# Mutations in a minibinder designed against CueR

The target was the HTH-type transcriptional regulator CueR from Gammaproteobacteria.

Target sequence: MIKNNSIENKMNINEIAKQTNLTAKSIRFYEKKGLITSPQRAANGYRQYGQQHINELNLIHQARLVGFSLPECKELIELYNNPHRRSADVKAKTLARIEAINEQIEKLQQMKNQLLDLANQCPGDGSEHCPIIEGLTCPKCAAN

Starting binder sequence: MSEFVEETIDEARWFIREGAEDGEPITLAELLDFVEDEAIENDGTPEDLAYLFAQARRLHRAA

The two are predicted to dock like this:
């Protein structure tokens, strides 16, 4: 009996923003990008939110924290709203995100090594000439 | 002039930046729909809406 009442809880945008730990503008943005169910409008024109929106926004918020892009969040929302979803589908998206993170780590390690090489060339004293600045400001010099 | 107009323009600018940073730029259609919704919610005049459309187009073009 009580479960059906949670769907009919109505909130304004400030209340749902507080509950989901999101800003009102993020919630409006997600609506315009089609990531959440469009809220109904009250007679005064204000958006009304319910439990479905809370669930969608919580999913989006958590996925964004771990680095999912907006297209990836849209795919997760579609799976969440699909009663026939498979855990294999969620796992596949998670593994793809892990691979993307590995690629970012490789890029950052390459940048770190480049900065280390430049730092080893810099005397680190009061002189005005520094290879770090020249290496970063002259891509031709760095490439050759 | 109106507070809602300035707030809507600031939010539109934020939408453009957020979408670009995430590799999913907001489309002009989405941005125009946003400013229209805000004008309706705030009882904006036709002049408010025309101004918001012009600003949204200018901001989107500049991105």
């Amino acid at each position: 009996m009580i479960k059906n009442n949670s769907i009919e809880n109505k909130m304004n945008i400030n209340e749902i923003a507080k509950q989901t730990n999101l800003t009102a503008k993020s919630i409006r943005f997600y609506e315009k990008k089609g990531l959440i169910t469009s809220p109904q409008r009250a007679a005064n024109g204000y958006r009304q939110y319910g439990q479905q929106h809370i669930n969608e926004l919580n999913l989006i918020h958590q996925a964004r924290l771990v680095g999912f892009s907006l297209p990836e969040c849209k795919e997760l929302i579609e799976l969440y709203n699909n009663p026939h979803r498979r855990s294999a589908d969620v796992k596949a998206k998670t593994l793809a995100r892990i691979e993307a993170i590995n690629e970012q780590i490789e890029k950052l390690q390459q940048m770190k090594n480049q900065l280390l090489d430049l730092a080893n060339q810099c005397p680190g004293d009061g002189s005005e000439h520094c290879p770090i600045i020249e290496g970063l400001t002259c891509p031709k010099c760095a490439a050759n | 002039m109106s507070e809602f107009v300035e707030e809507t323009i600031d939010e539109a600018r934020w939408f453009i930046r957020e979408g670009a940073e995430d590799g999913e730029p907001i489309t002009l259609a989405e941005l125009l729909d946003f400013v229209e919704d805000e004008a309706i919610e705030n009882d904006g005049t036709p002049e408010d809406l025309a101004y918001l459309f012009a600003q949204a187009r200018r901001l989107h073009r500049a991105a």

All structures and outcomes were computed predictions, with nothing measured in a laboratory.

## 1. W14F+E38S

W14F+E38S was predicted to impair binding relative to the starting design, which remained the baseline. Binder W14, in helix 1, had packed against target K25 and F29, while E38, in helix 2, had formed salt bridges with target R28 and R47. The variant could not be placed reliably; the smaller ring, the lost charge or both may have been responsible.

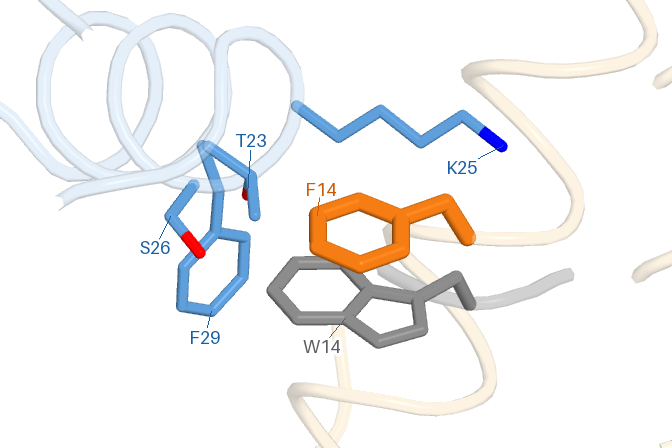
W14F beside target T23, K25, S26 and F29, with the old side chain gray, the new one orange and target residues blue. The close-ups each come from a single predicted structure, whose polar contacts are dashed; the text goes by what most predictions agree on, which may be fewer bonds.

## 2. E11D

The E11D variant was predicted to bind about as well as the baseline and was not kept. The shorter helix 1 acid still touched target K25 and paired with target R28. Binder E24 gained a salt bridge to target K74 and binder F34 met target R28, without evident benefit.

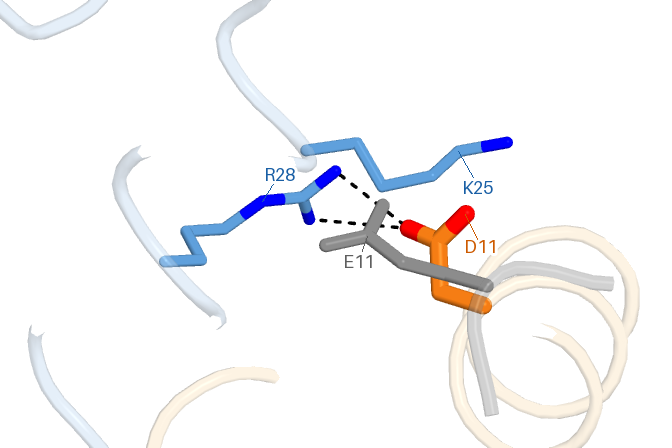
E11D with target K25 and R28.

## 3. F4W+E24D

With F4W+E24D, predicted binding strength grew, and this design became the baseline. In the binder's loop, D24 retained the packing against target K33, L70 and P71, adding a backbone hydrogen bond to K33 and salt bridges with K33 and K74. Position 4 in helix 1 made no lasting contact before or after. The shorter acid may have fitted these lysines better, although neither mutation was tested alone.

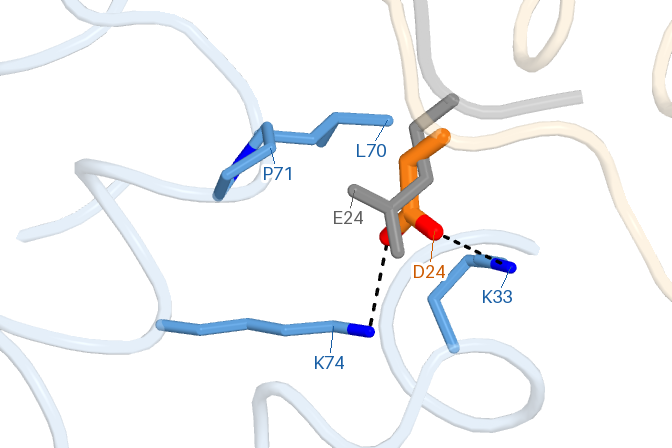
E24D with target K33, L70, P71 and K74.

## 4. E11D

On the new baseline, E11D gave a weaker predicted binder and was dropped. D11 still touched target K25 but lost the salt bridge to target R28, which paired with binder E38 instead. Together with design 2, this suggested that aspartate's shorter reach was tolerated only in some backgrounds.

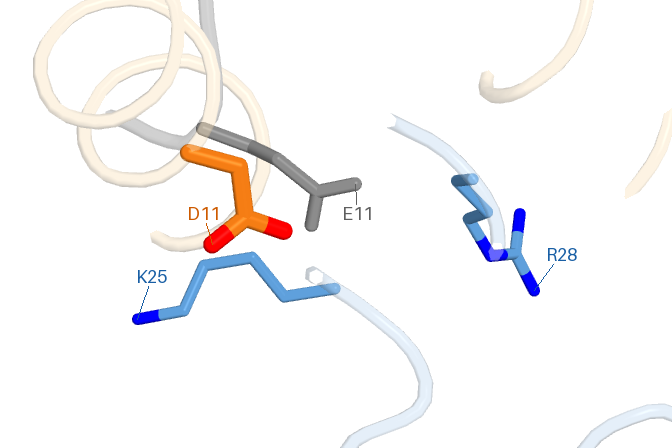
E11D beside target K25 and R28.

## 5. W14F

Given W14F alone, the binder was expected to bind far worse, so the baseline stood. W14 had rested against target K25 and F29, and the variant had no dependable pose. Tryptophan's larger ring system plausibly covered the lysine's hydrocarbon chain and the neighboring aromatic ring in a way phenylalanine could not.

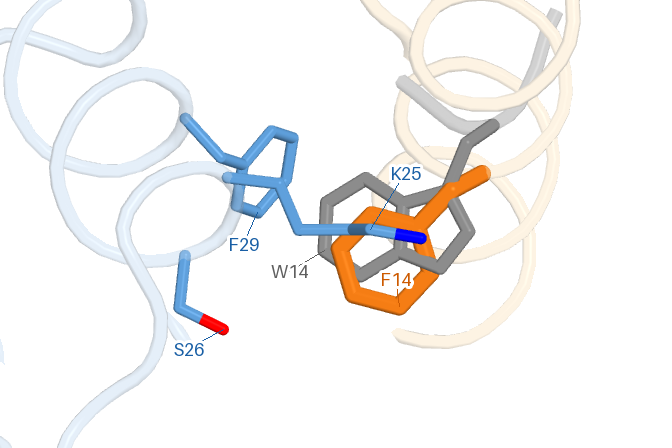
W14F with target K25, S26 and F29.

## 6. W14F+I40R

W14F+I40R was modelled as a much worse binder and was discarded. Its placement on the target was uncertain. Binder I40, in helix 2, had made no steady contact, and arginine there did not compensate for replacing the tryptophan that lay against target K25 and F29.

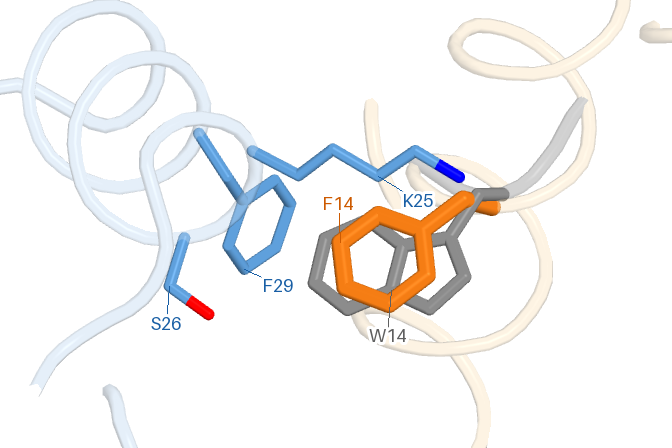
W14F near target K25, S26 and F29.

## 7. E30Q+I40R

E30Q+I40R was predicted to improve binding, and both mutations were carried forward. In helix 2, binder E30 had packed against target K33 and formed a salt bridge with it. Q30 instead hydrogen-bonded to K33 and to the backbone of target K32, while position 40 still had no steady partner. An amide can donate hydrogen bonds that a carboxylate cannot, a possible explanation, but the mutations were not separated.

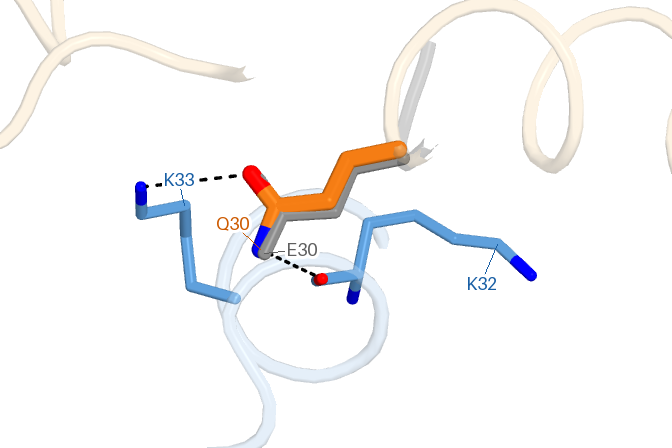
E30Q with target K32 and K33.

## 8. Q30L

The Q30L variant was expected to bind far less avidly than the baseline and was rejected. No reliable pose emerged. Leucine's side chain could not reproduce the hydrogen bonds to target K33 and the K32 backbone, suggesting that this site needed a polar group.

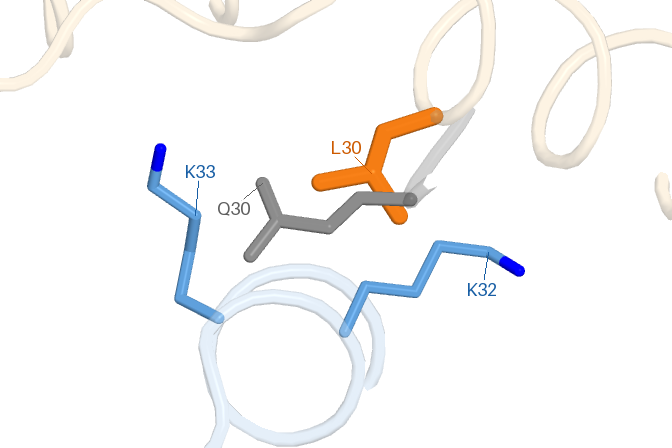
Q30L with target K32 and K33.

## 9. W14D+F15R

For W14D+F15R, predicted binding strength shrank sharply, and the baseline was retained. Binder W14 and F15 had both packed against target F29, also touching target K25 and R28, respectively. The variant could not be positioned with confidence. Charged side chains presumably suited this aromatic patch poorly, and R15 may also have repelled target R28.

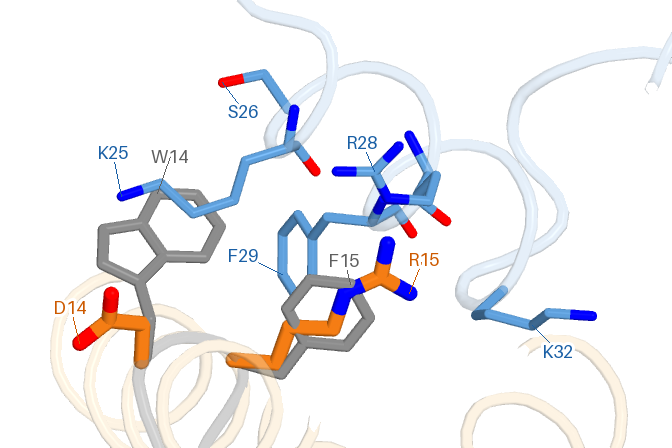
W14D+F15R laid onto the earlier design's pose, with target K25, S26, R28, F29 and K32.

## 10. E41Q

The E41Q design was a far weaker predicted binder than the baseline and was set aside. In helix 2, Q41 preserved the packing against target Y46 but lost the salt bridge with target R47. Because the two side chains are similar in size, the negative charge was probably what mattered.

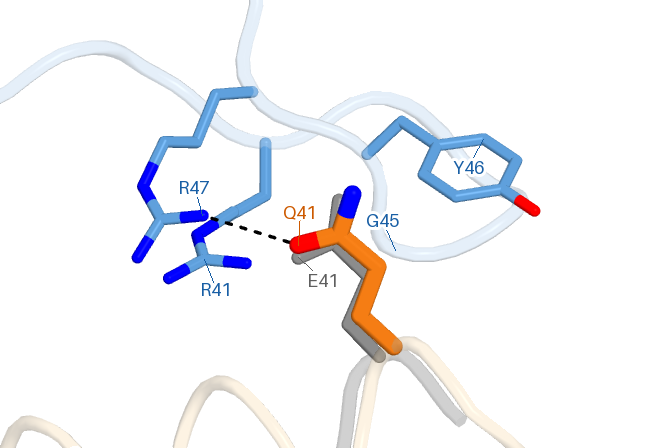
E41Q with target R41, G45, Y46 and R47.

## 11. D37Y+R40A

Given D37Y+R40A, the binder was expected to bind much worse, and neither mutation was kept. Binder D37, in helix 2, had formed salt bridges with target K32, R41 and R47 despite lying near target E31; binder R40 had no steady contact. The variant lacked a trustworthy pose. Replacing a small acid with a bulky ring in this basic cluster was a plausible cause, though R40A may have contributed.

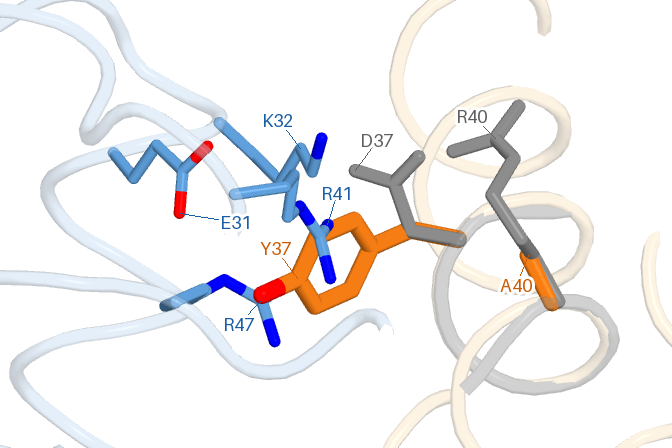
D37Y+R40A laid onto the earlier design's pose, with target E31, K32, R41 and R47.

## 12. D22F+P25E

D22F+P25E was computed to be a far worse binder, leaving the baseline unchanged. Binder D22, in helix 1, had paired with target R64 and touched target L70, while loop residue P25 had made a backbone hydrogen bond to target K33. With no reliable model of the complex, the loss of the acid could not be distinguished from a possible loosening of the loop.

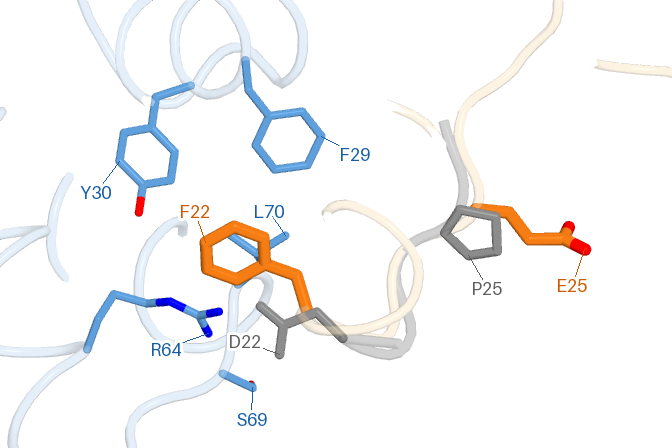
D22F+P25E laid onto the earlier design's pose, with target F29, Y30, R64, S69 and L70.

## 13. F15W+D37E

F15W+D37E was predicted to impair binding severely and was not adopted. Binder W15 kept the contacts with target R28 and F29 and reached K32, while E37 kept the salt bridges to target K32, R41 and R47. Binder W14 gained contact with target S26, but binder D33 lost its salt bridge to K32. The larger side chains may have crowded that lysine, although the contacts did not explain so large a decline.

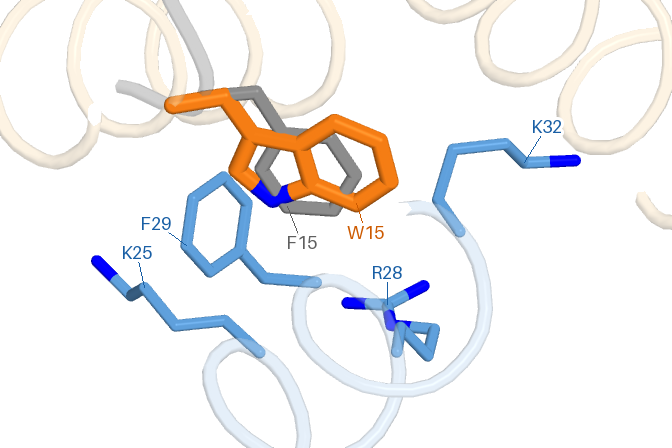
F15W with target K25, R28, F29 and K32.

## 14. F34H

The F34H variant was predicted to bind more avidly than the baseline and replaced it. In helix 2, F34 had packed against only target K32, whereas H34 met both R28 and K32. A smaller, polar ring may have been easier to accommodate beside these charged side chains.

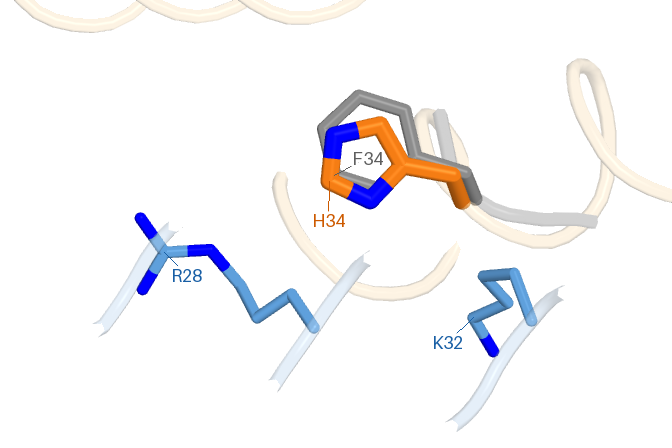
F34H with target R28 and K32.

## 15. D10S

With D10S, predicted binding strength stayed about the same, and the mutation was not kept. Neither side chain at this helix 1 position made a steady target contact, consistent with the neutral result.

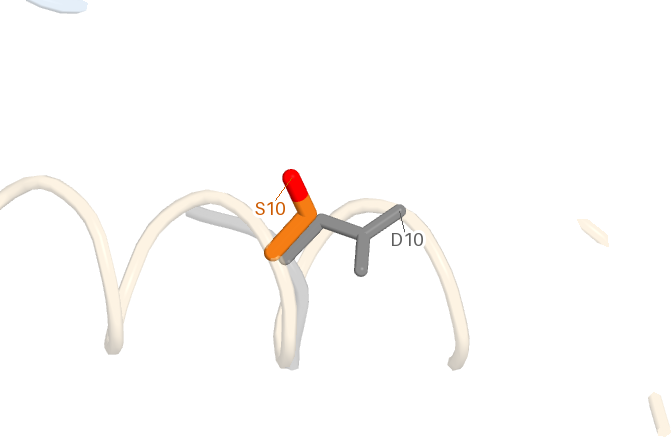
D10S, with no target residue close enough to be drawn.

## 16. E11D+F15M

E11D+F15M gave a much weaker predicted binder than the baseline and was rejected. Binder D11 kept its contacts with target K25 and R28 and added a salt bridge to K25, while M15 still lay against target R28 and F29. The contacts therefore did not explain the result. Losing the aromatic ring may have mattered, but E11D alone had also been unfavorable in design 4.

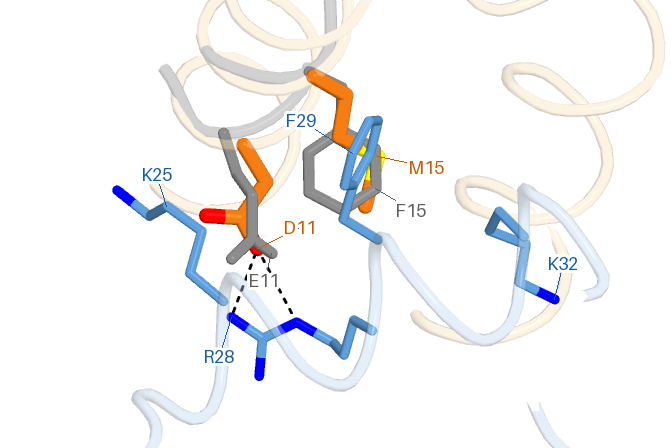
E11D+F15M with target K25, R28, F29 and K32.

## Best design and target preferences

Design 14 was the best overall. It carried F4W+E24D+E30Q+F34H+I40R, had a confidently modelled interface and was predicted to bind far better than the starting design.

Final binder sequence: MSEWVEETIDEARWFIREGAEDGDPITLAQLLDHVEDEARENDGTPEDLAYLFAQARRLHRAA

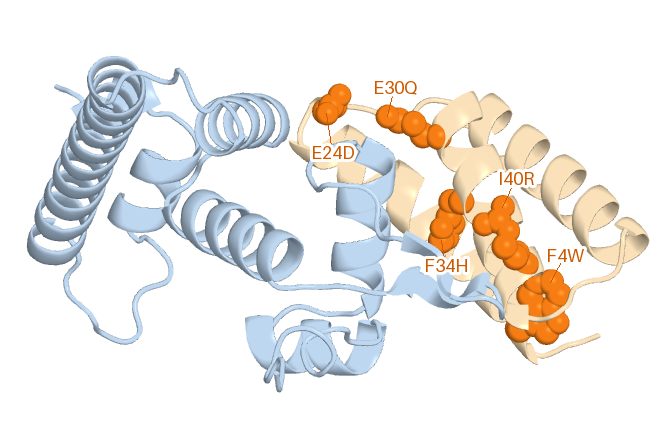
The final complex, with the target pale blue, the binder pale orange and side chains that differ from the start as orange spheres.

The predictions favored an aromatic pair, binder W14 and F15, against target F29, with acids facing the surrounding basic residues. Binder E11 paired with target R28, D22 with target R64 and D33 with target K32, while D37 and E41 both engaged target R41 and R47. Polar residues were favored along target R28, K32 and K33: a short acid at binder position 24, an amide at 30 and histidine at 34. Only the histidine's gain was isolated, since D24 arrived with W4 and Q30 with R40.

Among single mutations, the predictions disfavored phenylalanine at binder position 14, leucine at 30, neutralizing E41 and, in one background, shortening E11. Replacements of binder F15, D22, P25 and D37 also appeared best avoided, although that evidence came only from paired mutations.